# A minibinder against the RGS12 PDZ domain, mutation by mutation

The target was the PDZ domain of human Regulator of G-protein signaling 12 (RGS12).

Target sequence: SVEVARGRAGYGFTLSGQAPCVLSCVMRGSPADFVGLRAGDQILAVNEINVKKASHEDVVKLIGKCSGVLHMVIAEG

Starting binder sequence: SDREIARALIEELERNGLDPLMAQGAMAFLENVEQDPSEDDLELADDMQRQMEEAVRNHPKHRKLLPIIRELFRVLRQMVRELLEEKRANQ

Structure prediction before any mutation:
Amino acid sequence: SVEVARGRAGYGFTLSGQAPCVLSCVMRGSPADFVGLRAGDQILAVNEINVKKASHEDVVKLIGKCSGVLHMVIAEG
Amino acid sequence: SDREIARALIEELERNGLDPLMAQGAMAFLENVEQDPSEDDLELADDMQRQMEEAVRNHPKHRKLLPIIRELFRVLRQMVRELLEEKRANQ
């Protein structure tokens, strides 16, 4: 699992797909980049909520509700 | 106001297909710059613009968003410069 601080421009990654969602872009120099997240990584949980079967929209909303450190369980792609 | 213009542009971008996490990031940037601008915010704005334009160029039907992205970051950089000048004057 990883902990991603909330940066001045958010966390710095985008998602594609669903069930599970996959990181599609990671902005260079962002908090996501800092902790080693890479395009292709799968998101399995967000803030202790299992998102393996969640829709893209639901995962985006969960991330948007976070005002601080984002806790995620990741499977490297 | 520049704040209202930037917010409207971000909402227009999201309505027209900009990635919602990118839109969330732009809103976060706007809020953070208004609360306390940083010397590094101009470089961050450049990085955000590059990321957004790259994403739009990879989806041809979104190319109409490029002028909107350019206007957004023109406004955001103007805000950063103005707020930094105010901050420096108060030190």

Every structure and every verdict on binding here came from computed predictions, not from measurement.

## The binder's helices 2 and 3 and the loop before them

The first variant carried D47W, in helix 3 of the binder, where the aspartate had only grazed the target's M27 and R28. In predicted binding, this was a large regression from the running best, which at this point was the starting design. The tryptophan merely brushed R28, and the binder's L44 lost its packing against target R8. The bulky ring probably found no pocket and disturbed its neighbours instead, so D47 stayed.

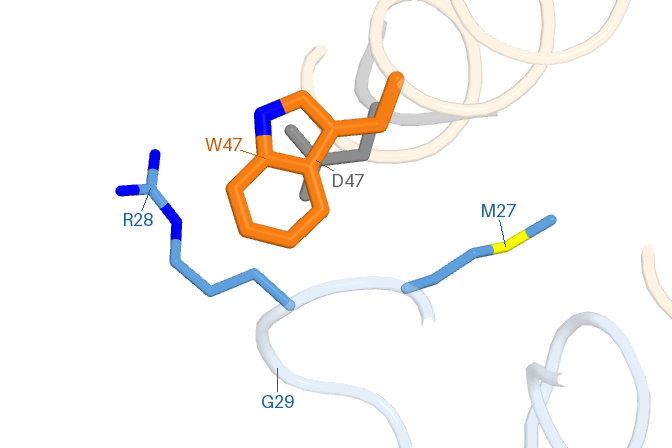
D47W near target M27, R28 and G29, with the old side chain in gray, the new one in orange and target residues in blue. Dashes in these pictures mark polar contacts in a single prediction; the discussion ignores those that don't recur across predictions.

F29R changed a helix 2 residue that rested against target A9 and shared a backbone-to-backbone hydrogen bond with target R8. With this mutation present, the binder's hold was predicted to loosen greatly. The variant could not be placed reliably on the target, so its contacts were unknown. Arginine can make the same backbone bond, which suggests the side chain was responsible: a hydrophobic ring had given way to a positive charge close to R8.

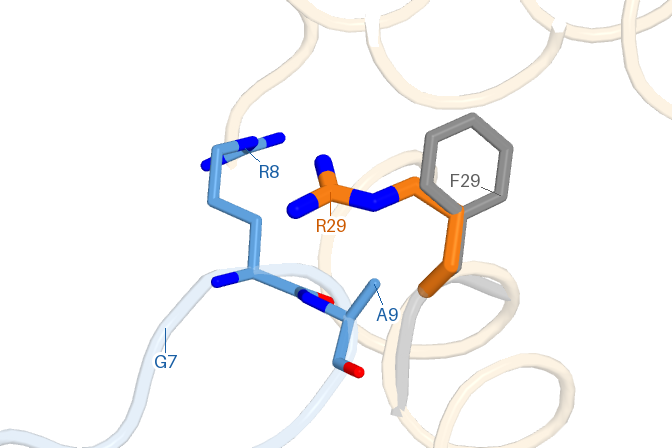
F29R laid onto the earlier design's pose, with target G7, R8 and A9.

L21K altered a helix 2 leucine that nestled among F13, T14 and L15 on a target strand and V60 and I63 on a target helix. The binder bearing it was expected to stick far less well than the running best. No trustworthy bound arrangement emerged. The likely cause was the cost of stripping water from a charged amine and burying it in a largely hydrophobic groove.

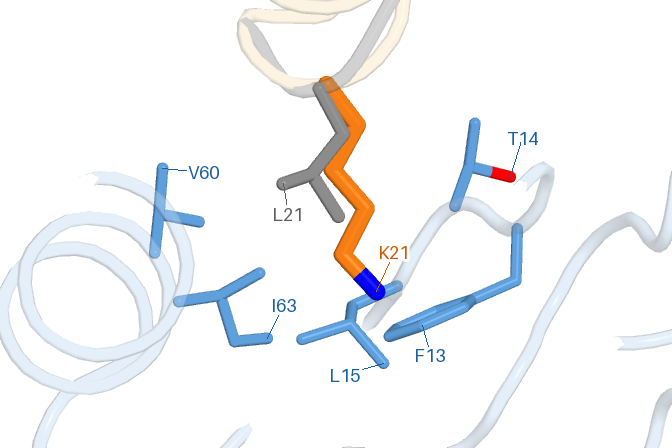
L21K superimposed on the earlier design's pose, among target F13, T14, L15, V60 and I63.

D19N, in the binder loop just before helix 2, replaced an aspartate that lay against target T14. The mutation pushed predicted binding sharply downward, and the binder's position on the target became uncertain. Asparagine is nearly the same shape as aspartate, so the negative charge, or the carboxylate's ability to accept hydrogen bonds, probably mattered. An aspartate just ahead of a helix often stabilizes its first turn, although the contacts did not establish that role here.

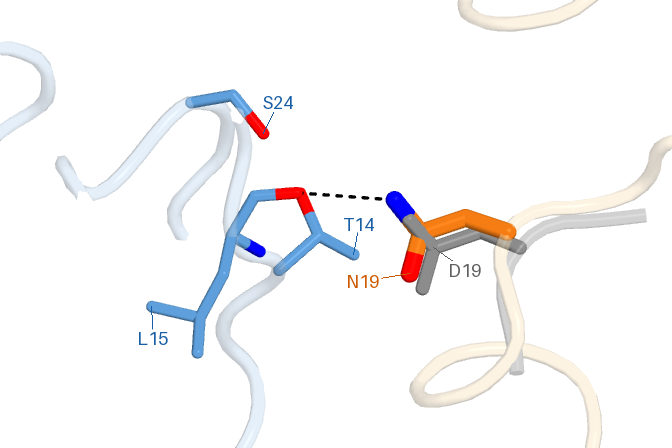
D19N with target T14, L15 and S24.

## Around the target's R8 loop

N32E concerned a helix 2 asparagine that packed against target R8, hydrogen-bonded to that residue's backbone, and engaged its side chain through the binder's own backbone. The prediction showed essentially no change from the running best. The glutamate kept the packing and the bond from the binder's backbone, but traded the other hydrogen bond for a salt bridge with R8. The gain and loss appeared to cancel, and N32 was retained.

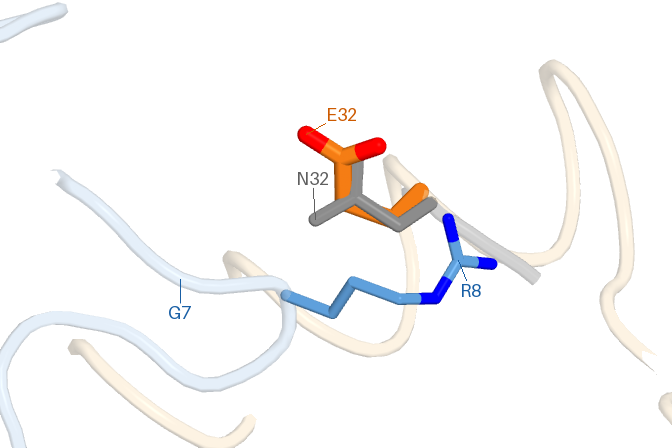
N32E beside target G7 and R8.

G25D added a side chain at a point on helix 2 that had only skimmed target R8, A9 and G10. With aspartate present, the binder's modelled hold stayed about the same. The new residue packed against target A9 and hydrogen-bonded to the backbone of target G12, while the binder's S38 gained contact with R8. These additions may only have repaid the cost of partly burying a charge, and the mutation was not carried forward.

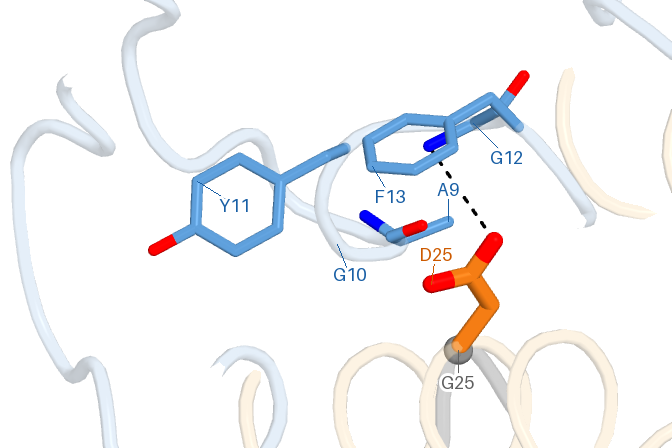
G25D with target A9, G10, Y11, G12 and F13.

D41N swapped an acid for its amide in helix 3, where the aspartate formed a salt bridge with target R8. This binder was predicted to stick much more weakly than the running best, and it had no dependable bound position. Since the side chain hardly changed in size, the simplest inference was that charge pairing with R8 helped anchor the complex.

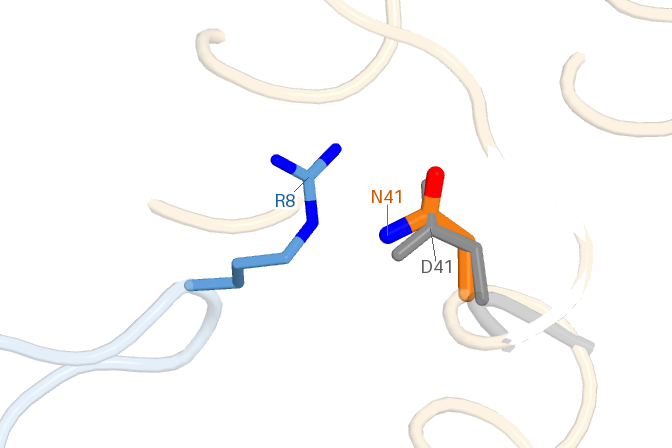
D41N overlaid on the earlier design's pose, with target R8.

## Helix 2, between the target's helix and loop

Q24R lengthened a binder side chain that made only glancing contact with V60, I63 and G64 on the target's helix. It drove computed binding steeply downward. The arginine did settle against G64, so the contacts did not explain the loss.

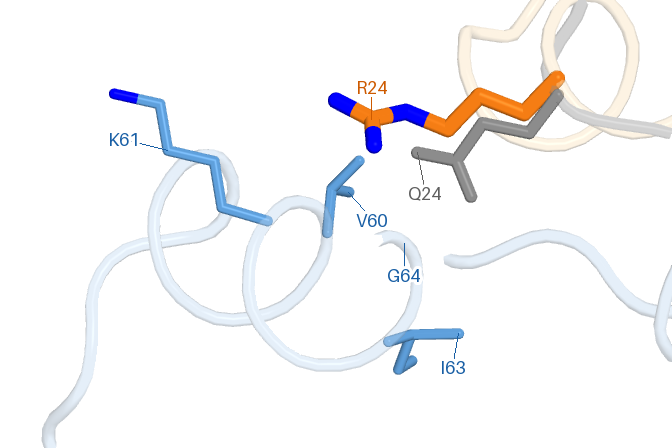
Q24R alongside target V60, K61, I63 and G64.

Q24V put a short, branched hydrophobic residue in place of the same lightly engaged glutamine. The predicted result was a large regression from the running best. Valine only grazed target R6 and G64, and the binder's L44 came away from target R8. With two such different replacements faring poorly, glutamine may have suited this rim position by being polar, flexible and uncharged.

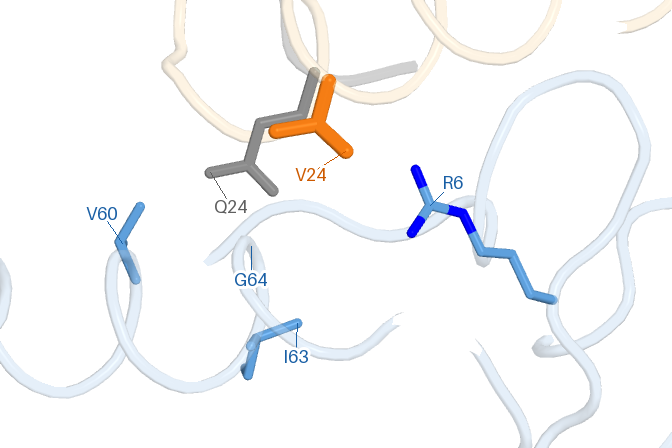
Q24V with target R6, V60, I63 and G64.

N32L returned to the binder asparagine that both packed against and hydrogen-bonded with target R8. With leucine there, the binder's hold was expected to loosen markedly. The packing survived, but the hydrogen bonds vanished, and the binder's A28 and F29 lost contact with target A9. Read alongside N32E, this suggested that position 32 needed a polar group able to engage R8, perhaps to keep the target's loop seated on helix 2. The starting design remained the running best.

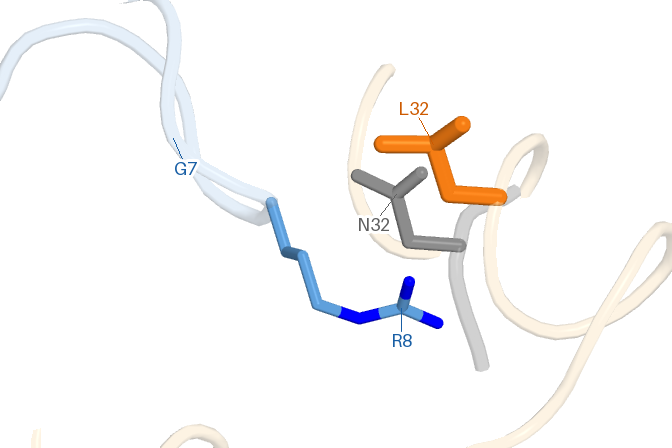
N32L next to target G7 and R8.

## Along the binder's helix 3

Q51F replaced a glutamine whose only steady partner was target M27. The binder bearing it was predicted to stick better than the running best, and it took over that role. The phenylalanine kept M27 and also reached target G12, T14, C25 and V26. A flat, nonpolar ring probably covered this surface of strands and adjoining loops more effectively than a flexible amide could. Q51F was carried into all subsequent variants.

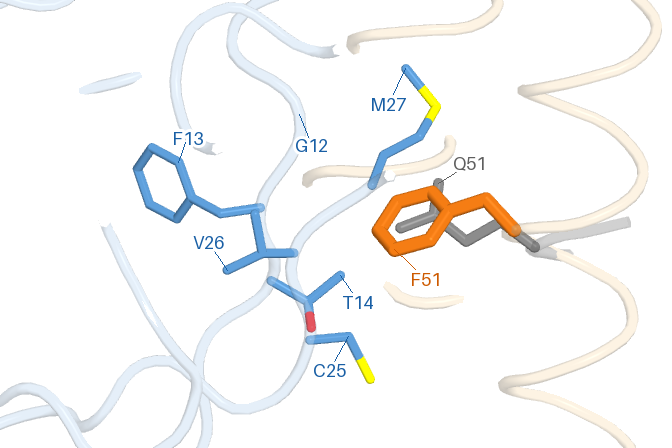
Q51F among target G12, F13, T14, C25, V26 and M27.

M48L lay one helical turn away, where the methionine of the new running best leaned on target A9 and M27. Basically, it moved predicted binding neither up nor down. Leucine touched the same residues, so one aliphatic side chain seemed to serve as well as the other. The mutation was not adopted.

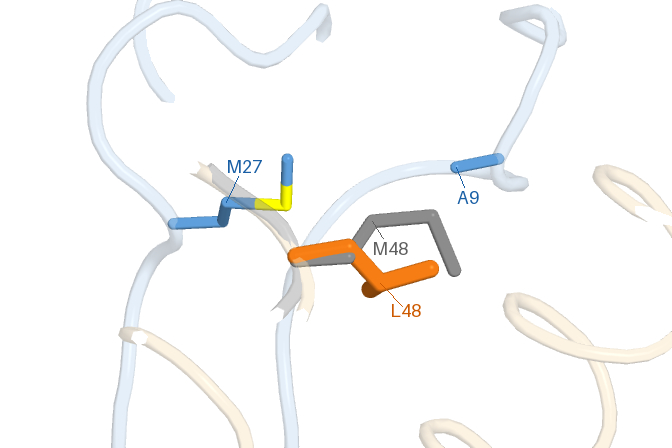
M48L with target A9 and M27.

D40E extended an acidic binder residue that had no consistent contact with the target. The computed outcome was no real change from the running best. Glutamate found no lasting partner either, as might be expected for a conservative change away from the interface, and D40 stayed.

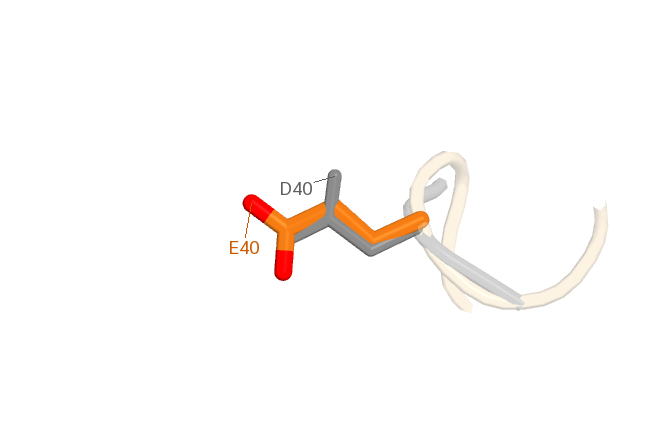
D40E, with no target residue close enough to be drawn.

M48Y placed an aromatic ring where the binder's methionine met target A9 and M27. With tyrosine present, the binder's hold was predicted to tighten, and this variant, which also carried Q51F, became the running best.

The tyrosine had the same partners as the methionine, but contacts shifted elsewhere. The binder's D19 gained a hydrogen bond to the backbone of target L15, and its F51 exchanged target T14 for F13. Meanwhile, binder L21 lost target T14, and binder L44 lost target R8. The larger ring may have reseated the binder in a way that leucine did not, although none of these shifts could be credited individually.

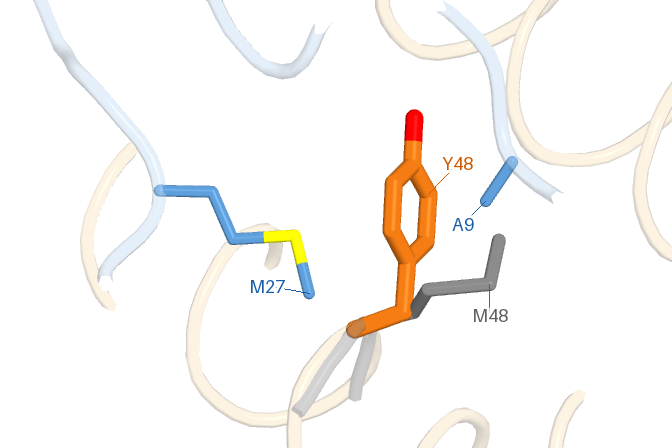
M48Y against target A9 and M27.

## Binder positions facing target R8 and A9

D36E changed a residue in the loop between binder helices 2 and 3, whose backbone hydrogen-bonded to target R8. This binder was expected to stick about as well as the running best. The bond persisted with glutamate, presumably because it did not depend on side-chain length, and the mutation was set aside.

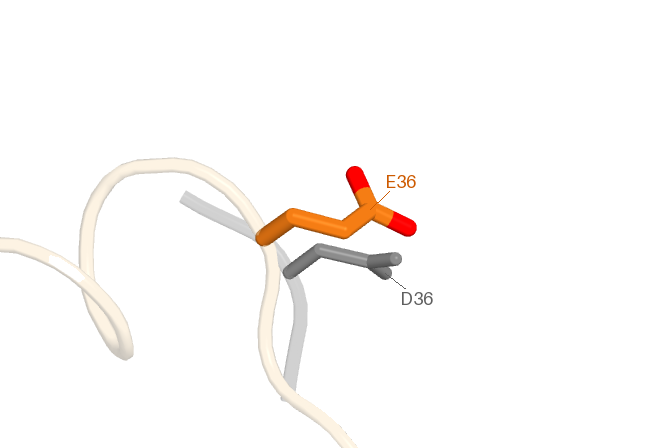
D36E, with no target residue near enough to appear.

D36Q removed the charge from that same backbone-bonded aspartate. It left modelled binding roughly where it was. The bond to target R8 again remained, and D36 was kept. The contrast with D41N was instructive: both binder aspartates contacted R8, but the charge appeared to matter only where the side chain itself made the contact.

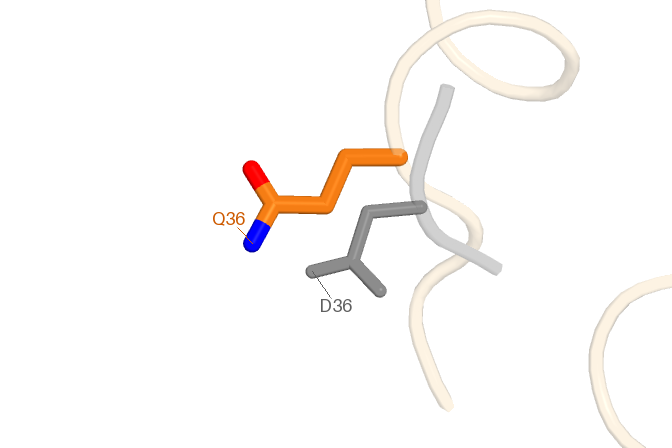
D36Q, with no target residue within drawing range.

G25S gave a small hydroxyl-bearing side chain to the helix 2 glycine that skimmed target R8, A9 and G10. In the prediction, it was a large regression from the running best. Serine hydrogen-bonded to the backbone of A9, and binder F51 regained target T14, but binder P20 lost target V60 and binder L44 lost A9.

The new bond may have come at the price of a poorer overall fit. Crowding alone was an unconvincing explanation, because the larger aspartate had been tolerated here, though that was before Q51F and M48Y were introduced. The glycine stayed.

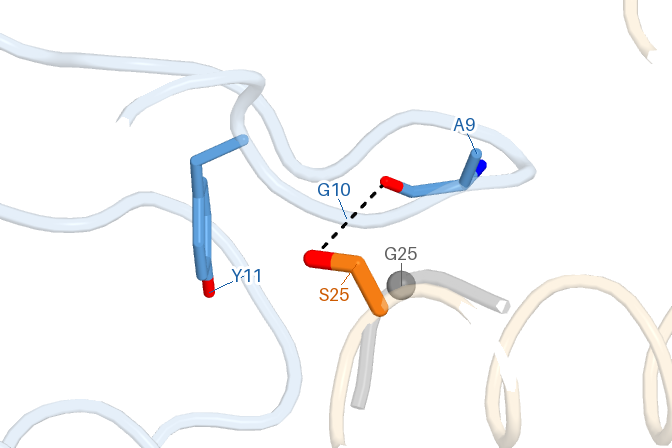
G25S beside target A9, G10 and Y11.

## The interface as a whole

The best design overall combined Q51F and M48Y. It was predicted to bind better than the starting design, and its interface was modelled with confidence.

Final binder sequence: SDREIARALIEELERNGLDPLMAQGAMAFLENVEQDPSEDDLELADDYQRFMEEAVRNHPKHRKLLPIIRELFRVLRQMVRELLEEKRANQ

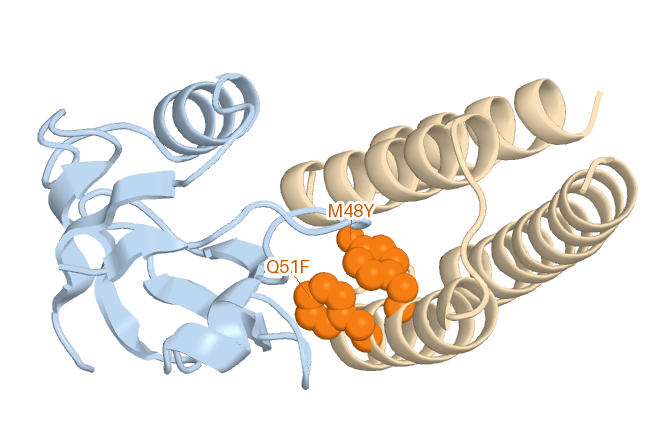
The whole final complex, with the target in pale blue, the binder in pale orange and the side chains introduced by M48Y and Q51F as orange spheres.

The predictions favored a binder that combined hydrophobic packing with a polar grip on the target's R8 loop. For packing, they favored leucine at binder position 21, against target F13, L15 and I63, and aromatic rings on helix 3: Y48 over target A9 and M27, and F51 across target G12, F13 and C25 to M27. For the loop, they favored a negative charge at binder position 41, a polar partner for R8 at 32, and phenylalanine at 29 against A9. Aspartate was also preferred at binder position 19, beside target T14 and L15.

The changes to avoid, by the same predictions, were a positive charge at binder position 21 or 29, neutralizing D19 or D41, leucine at 32 and tryptophan at 47. Light contact did not make a position safe to change: the binder's Q24 was best left alone, and G25 gained nothing from either replacement. Binder positions 36 and 40, whose side chains had no steady target partner, accepted conservative mutations with little predicted effect.